Client: My target is this segment of Exportin-4: MMAAALGPPEVIAQLENAAKVLMAPPSMVNTEQRQHAEHIFLSFRKSKSPFAVCKHILETSKVDYVLFQAATAIMEAVVREWILLEKASIESLRTFLLTYVLQRPHKLWPVQFSLHC

The starting minibinder is: EDLARRLLRRVFRRLFDEDDEDFLRRLRRGDDGEDAREAARRRFSSARDRAELIIVELLRAFPVIDELERLLA

Predicted structure:
Amino acid sequence: MMAAALGPPEVIAQLENAAKVLMAPPSMVNTEQRQHAEHIFLSFRKSKSPFAVCKHILETSKVDYVLFQAATAIMEAVVREWILLEKASIESLRTFLLTYVLQRPHKLWPVQFSLHC
Amino acid sequence: EDLARRLLRRVFRRLFDEDDEDFLRRLRRGDDGEDAREAARRRFSSARDRAELIIVELLRAFPVIDELERLLA
Repeated sequence: MMAAALGPPEVIAQLENAAKVLMAPPSMVNTEQRQHAEHIFLSFRKSKSPFAVCKHILETSKVDYVLFQAATAIMEAVVREWILLEKASIESLRTFLLTYVLQRPHKLWPVQFSLHC
Repeated sequence: EDLARRLLRRVFRRLFDEDDEDFLRRLRRGDDGEDAREAARRRFSSARDRAELIIVELLRAFPVIDELERLLA
């Protein structure tokens, strides 16, 4: 397997297909398929330095569960790895997340962040 | 270092979703009853809101991360 060559589009497709399996009625997928889909998400949550893949997911995926998993992975990676990150990398992540929230239309939720940031 | 990780986890405690891992494990066991399928639908339908909440809380945590970094320097 060429796992080291998997780029963000391939990872996103893998996660989106896994989400479809988990959402499918039991008459359409078997237990082995569901177990594989579960493994994909649990393994993704444990990946090292997932920031580039997660940023791409947040920018491109329309599957809400995949967006949730990407946000969770970023949070867990920050808890796990922040001491190893340079300040420039932390600031780049902060800028990306702020831009992401400001680009999304929400009713009152982001108002506290968006006024004179 | 271990102290800093514990403090950061306390900041994010309400965002750690251990129930999602239990949900996935129950689904693995084939718990396909009507209640289980309804719970799955609710979890999937709320996922975008949960993702955005996580991102907002991450943004709120950056000052804490900066302070912890100074303590470790």

How does it sit?

Consultant: Its third helix lays I54, I55, L58, L59 and F62 along a hydrophobic face that includes target A71, M75 and L97. Its first helix covers target V79 and W82, and its second reaches target E38 and R45. All structures and outcomes here are computed predictions, not measurements.

Client: The first trial is E21W/L58K/L68K. Binder E21 grazes target L42 and R45, binder L58 lies against target I74, M75, V78 and L97, and binder L68 meets target W82.

Consultant: Binding becomes far less likely, by the model, and no reliable pose emerges. Burying a lysine at binder position 58 is a plausible cause, though it is not tested alone.

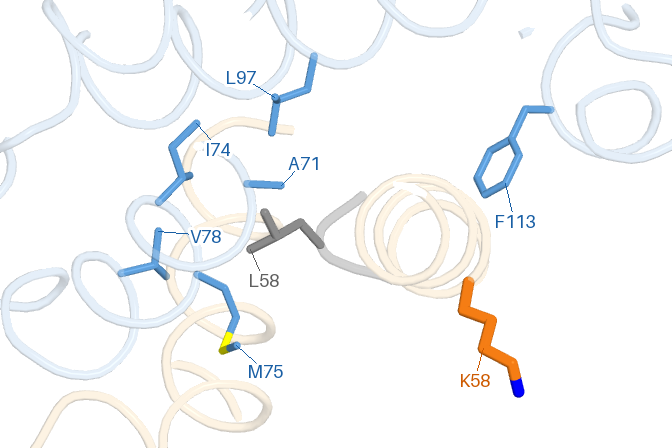
L58K is overlaid on the earlier pose near target M75, V78 and L97, with the old side chain gray, the new orange and target residues blue. In every panel, a dashed line is a polar contact in that particular model; the text goes by what most predictions agree on, which may be fewer bonds.

Client: And L53K/I55M/F62Q? L53 has no stable contact, I55 nestles among target L58, A71, L97, Y100 and V101, and F62 among target I90, L93, R94 and L97.

Consultant: This is predicted to be damaging, and the binder's placement is uncertain. Polar glutamine probably suits the phenylalanine's oily site poorly.

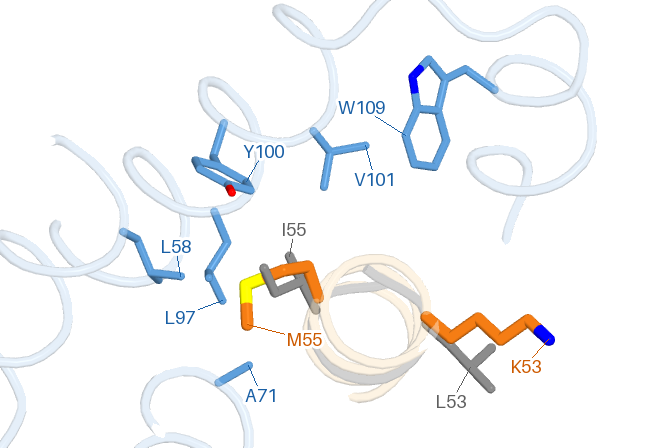
I55M and L53K are shown with target L97, Y100 and V101.

Client: What about E1D/D20E/G33D/P63D? E1 touches target I83, and D20 meets target R45, Y65, F68 and Q69. The others have no lasting partners.

Consultant: The modelled interface improves, making this the best design so far and the base for further mutations. D1 hydrogen-bonds to target W82 and D63 forms a salt bridge with target R94, while E20 keeps only the bond to target Y65. The new polar pairs may outweigh that loss.

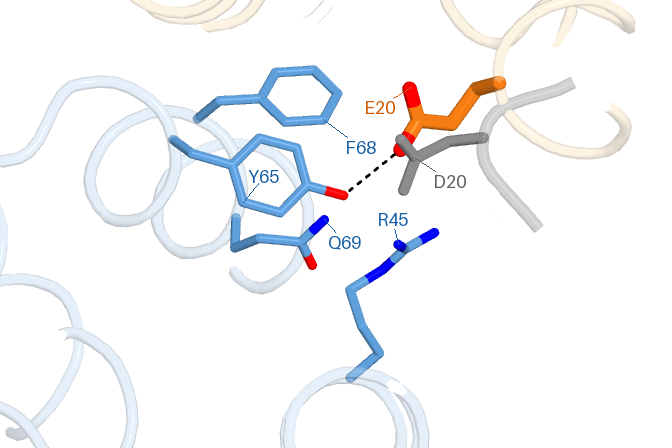
D20E is shown with target R45, Y65, F68 and Q69.

Client: Next is R10I/A51V/E52W/I55V. R10 is off the interface, A51 touches target F68, E52 pairs with target R104, and I55 fills its hydrophobic pocket.

Consultant: These are expected to reduce affinity. V51 and W52 reach more of the target, but the salt bridge to target R104 goes, and V55 no longer reaches target L58 or A71. The added surface apparently cannot compensate.

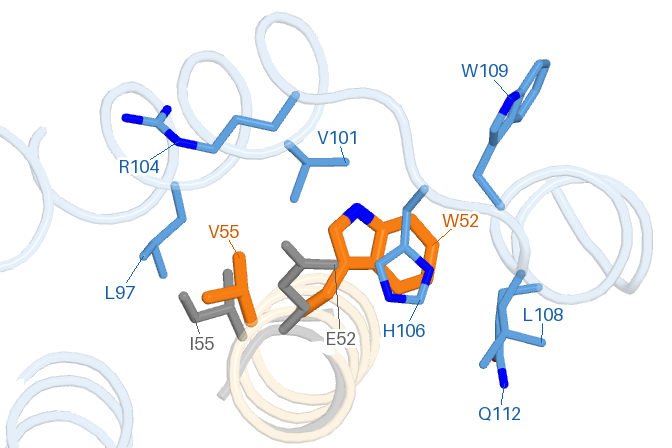
I55V and E52W are shown with target L97, V101, R104 and W109.

Client: And R28I/A51D/E52D/I54T? R28 and E52 pair with target E38 and R104. A51 and I54 share target F68, and I54 also meets target A71.

Consultant: The modelled interface deteriorates sharply, leaving no dependable pose. Breaking a salt bridge and putting polar groups against an aromatic ring could both contribute.

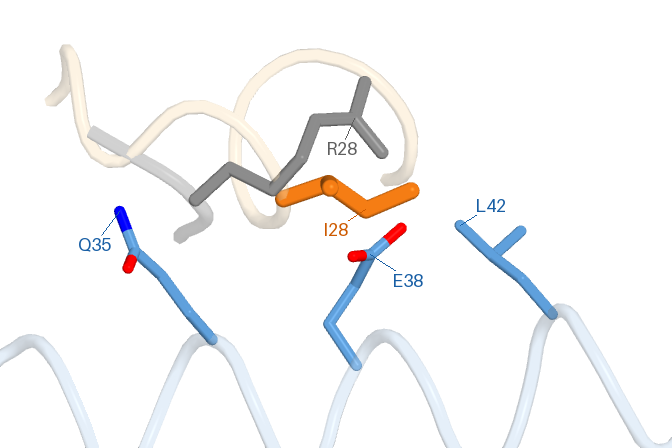
R28I is overlaid on the earlier pose near target Q35, E38 and L42.

Client: What of D49Q/R60N? D49 pairs with target K107, and R60 hydrogen-bonds to target Q112.

Consultant: The pair is predicted to be tolerated, with no real change, and is not kept. Both contacts vanish, suggesting that these polar links contribute little.

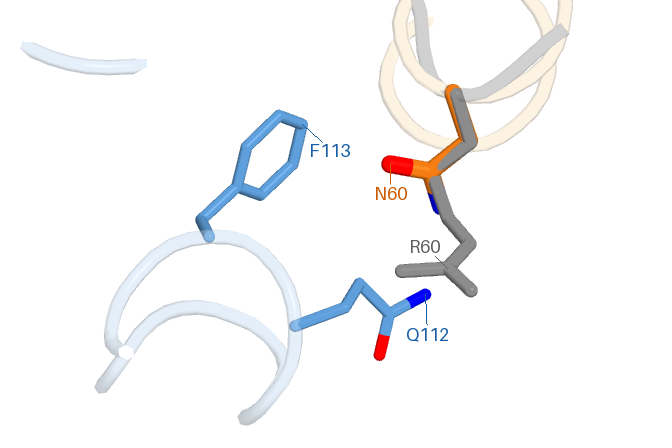
R60N is shown with target Q112 and F113.

Client: Then L7S/D32E/E52F/E57S? D32 rests on target P26 and E52 on target R104 and K107, while L7 and E57 lack steady partners.

Consultant: By the model, this design is less likely to bind. F52 lies against target V101, H106, L108 and W109, and E32 only brushes target P26. Again, an aromatic at binder position 52 may be a poor trade for the salt bridge.

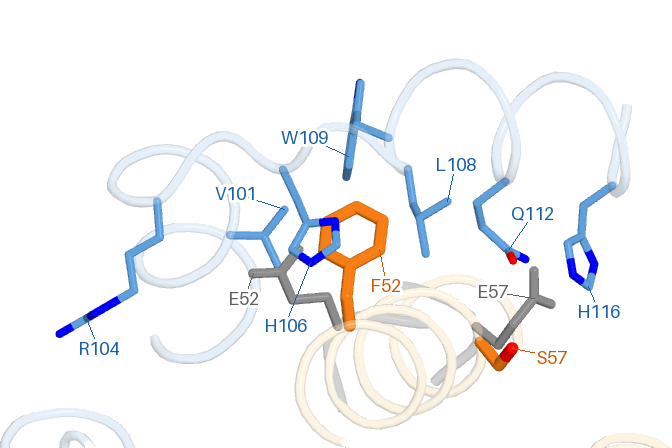
E52F and E57S are shown with target V101, R104, H106 and W109.

Client: How about F12H/D49E? F12 sits against target M75 and E76, and D49 pairs with target K107.

Consultant: This is predicted to be advantageous, and both mutations carry forward. H12 still touches target M75 and adds a hydrogen bond to target E76, while E49 merely skims target W109. Histidine plausibly suits this border between oily and charged surface.

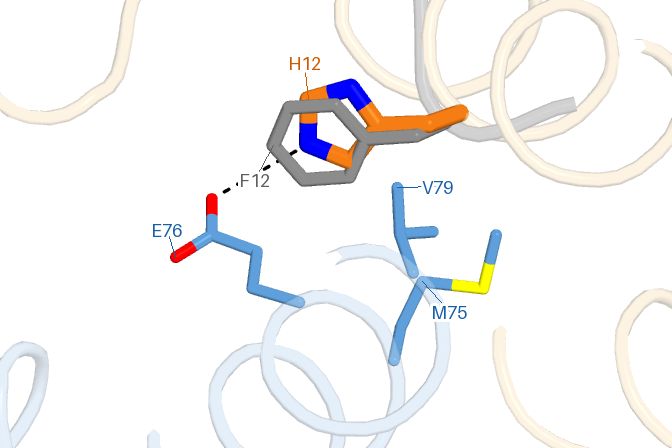
F12H is shown with target M75, E76 and V79.

Client: And A4V/I55K? A4 touches target W82, and I55 occupies the pocket around target L97, Y100 and V101.

Consultant: A large drop in affinity is expected, and the model cannot place the binder with confidence. The likeliest reason is the cost of stripping water from a lysine to fit a hydrophobic pocket.

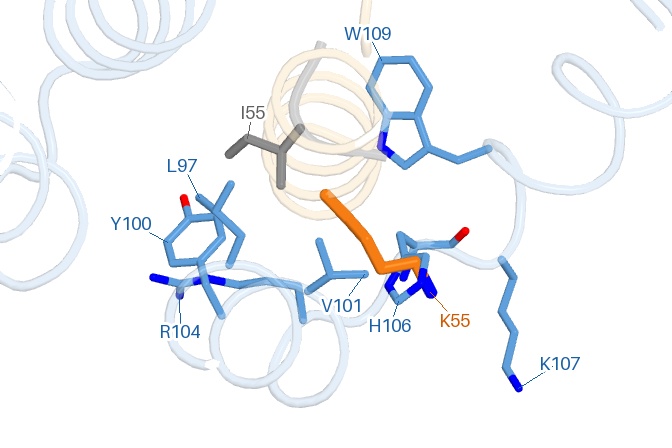
I55K is overlaid on the earlier pose near target L97, Y100 and V101.

Client: What about R48K/I54F/L58I? R48 meets target D64, I54 covers target F68, A71 and M75, and binder L58 touches target M75, V78 and L97.

Consultant: The modelled interface deteriorates greatly. K48 behaves like the arginine, but F54 trades target F68 for T72, and I58 retains only target M75. Shape seems to matter here as well as hydrophobicity.

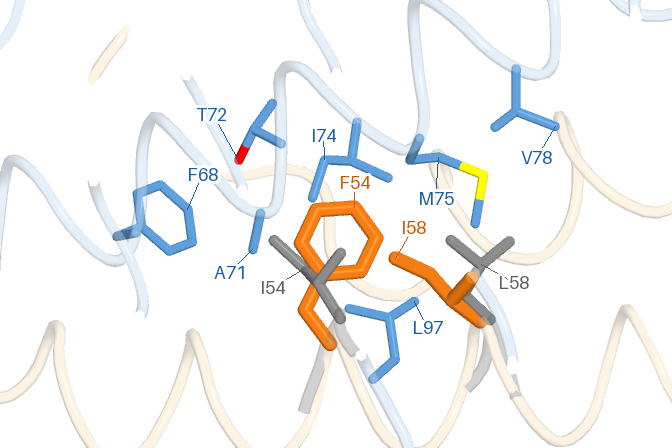
I54F and L58I are shown with target F68, T72, M75, V78 and L97.

Client: Next is A4V/L24I/A47L/E69Q. A4 touches target W82, L24 target L22 and E38, and A47 target D64, Y65 and F68. E69 grazes target K87.

Consultant: The set is predicted to be damaging. V4 and L47 keep their partners, and Q69 brushes target W82. I24 shifts onto target Y65, which loses its hydrogen bond with binder E20, perhaps through crowding.

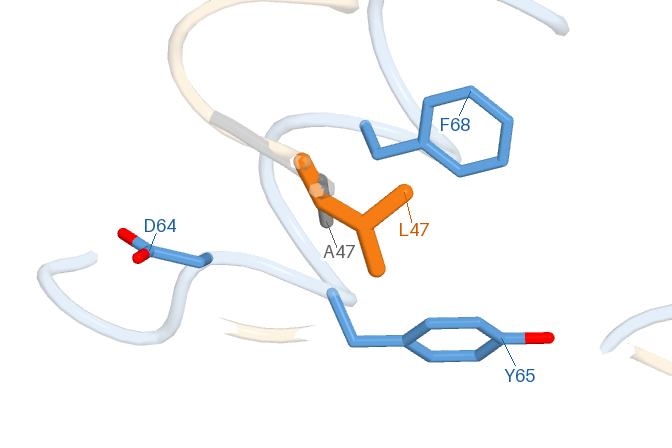
A47L is shown with target D64, Y65 and F68.

Client: And F44Y/D63Q/D66L? F44 lies against target L22, M23 and Y65, and both aspartates pair with target R94.

Consultant: The model makes this one much less likely to bind and offers no trustworthy pose. Removing both acids beside target R94 may be responsible, as may burying the tyrosine's hydroxyl.

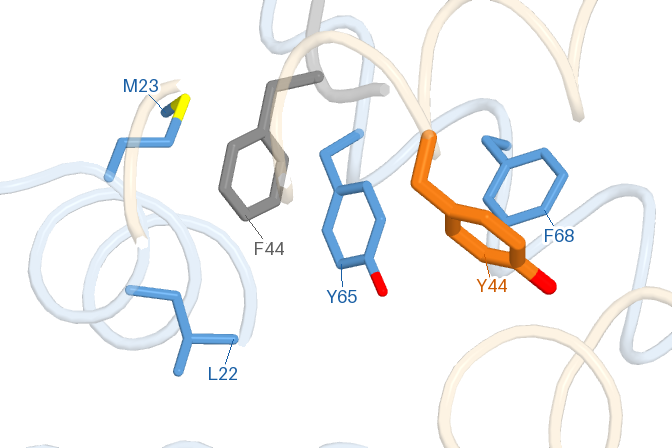
F44Y is overlaid on the earlier pose near target L22, M23 and Y65.

Client: What does D1W/R14Y/R50V do? D1 hydrogen-bonds to target W82, R14 has no regular partner, and R50 leans on target F68.

Consultant: It is predicted to be severely damaging. Those two contacts may matter, but the pose is too uncertain to reveal the cause.

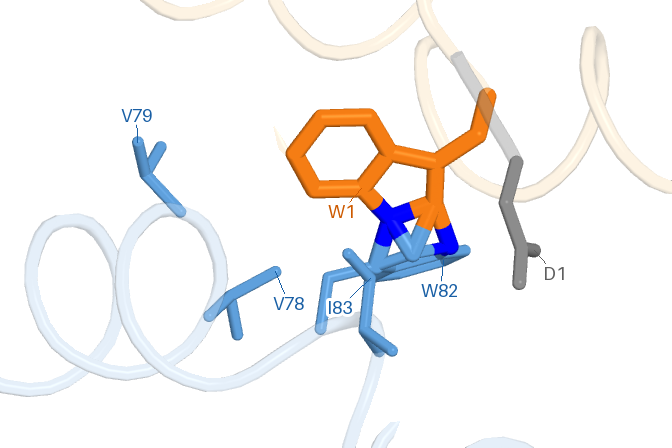
D1W is shown with target V79, W82 and I83.

Client: Then V11I/E69W? V11 touches target M75, and E69 just reaches target K87.

Consultant: Affinity is expected to fall. I11 keeps target M75 and W69 settles against target K87, while binder F62 loses its backbone hydrogen bond to target R94. The local contacts do not explain the decline.

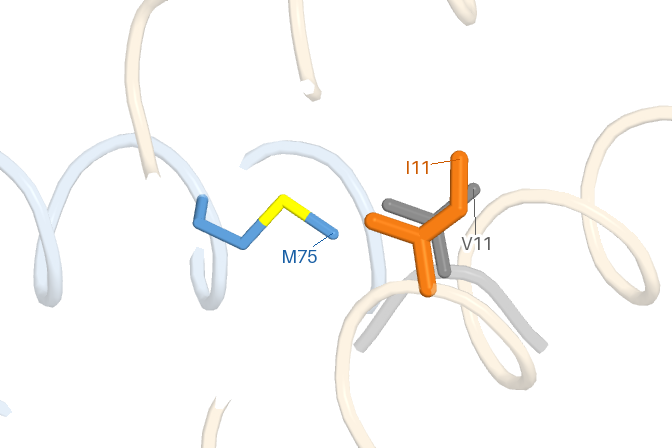
V11I is shown with target M75.

Client: How about R10E/F16L/A36F? Only F16 engages the target, at its F68 and T72.

Consultant: This design is more likely to bind, by the model, and becomes the best design so far. L16 keeps both partners, and binder E10 and F36 stay off the interface. Binder R28 gains a backbone hydrogen bond to target R34, so the benefit may be indirect.

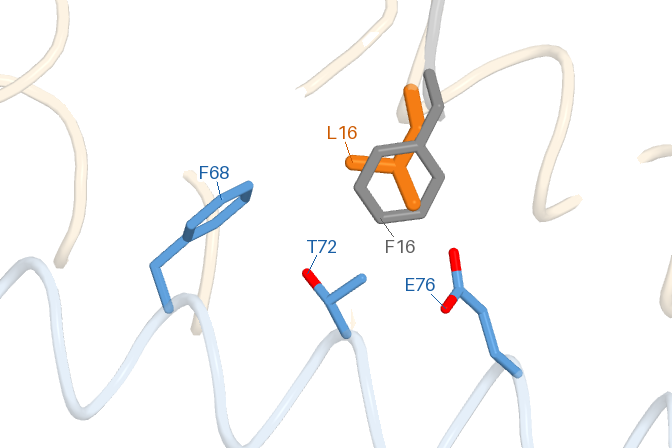
F16L is shown with target F68, T72 and E76.

Client: And L15V/E21D/E38A/I54V? L15 skims target M75, E21 touches target L42, binder E38 has no stable contact, and I54 covers target F68, A71 and M75.

Consultant: Together they are expected to enhance affinity, and all are kept. D21 adds a salt bridge to target R45, a plausible source of the gain. V54 still meets target A71 and M75, while V15 and A38 make no lasting contact.

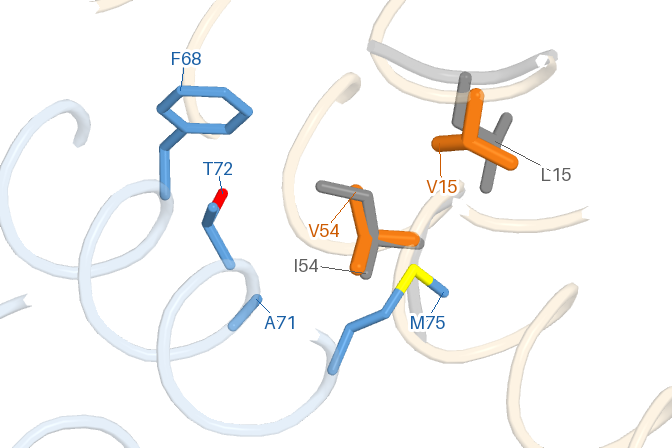
I54V and L15V are shown with target F68, A71 and M75.

Client: What about L16N/R25Y/F62E/D66E? L16 touches target F68 and T72, and R25 grazes target E38. F62 sits among target V78, W82, I90, L93 and R94, and D66 pairs with that arginine.

Consultant: The modelled interface deteriorates badly. N16 and Y25 hold no steady contacts, and E62 and E66 hardly reach the target. Replacing an aromatic anchor with a charge probably costs most.

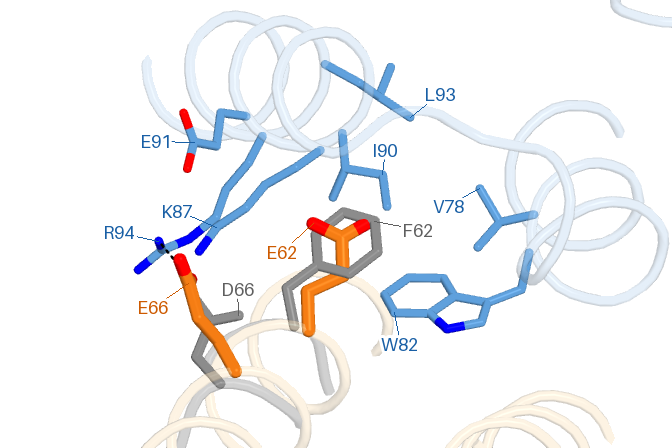
F62E and D66E are shown with target W82, I90, L93 and R94.

Client: Which design is best overall?

Consultant: The one combining E1D/D20E/G33D/P63D, F12H/D49E, R10E/F16L/A36F and L15V/E21D/E38A/I54V, which the model finds far more likely to bind than the start: DDLARRLLREVHRRVLDEDEDDFLRRLRRGDDDEDFRAAARRRFSSARERAELVIVELLRAFDVIDELERLLA

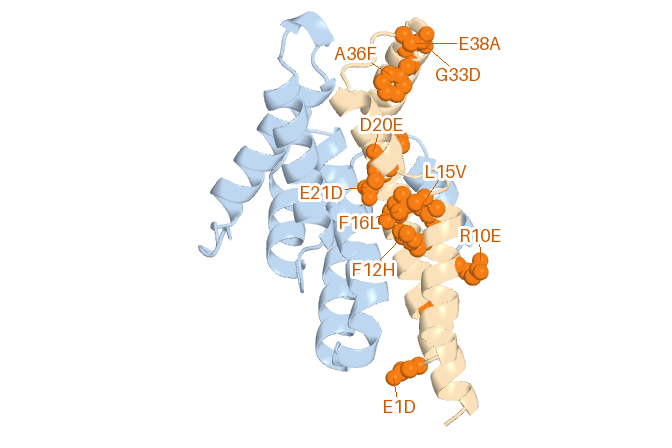
The final complex is shown with the target pale blue, the binder pale orange and side chains that differ from the start as orange spheres.

Client: So what does this target want?

Consultant: Mutations come in groups, so individual roles are inferred. The predictions favor a closely fitted hydrophobic stripe on the binder's third helix: small A51, valine or isoleucine at 54, then I55, L58 and aromatic F62, with F44 against target M23 and Y65. Around it they favor matched polar partners: binder D63 and D66 for target R94, D21 for target R45, R28 for target E38, H12 for target E76 and D1 for target W82. They disfavor charged or polar residues within the stripe, aromatics at binder positions 52 and 54, and loss of the acids facing target R94.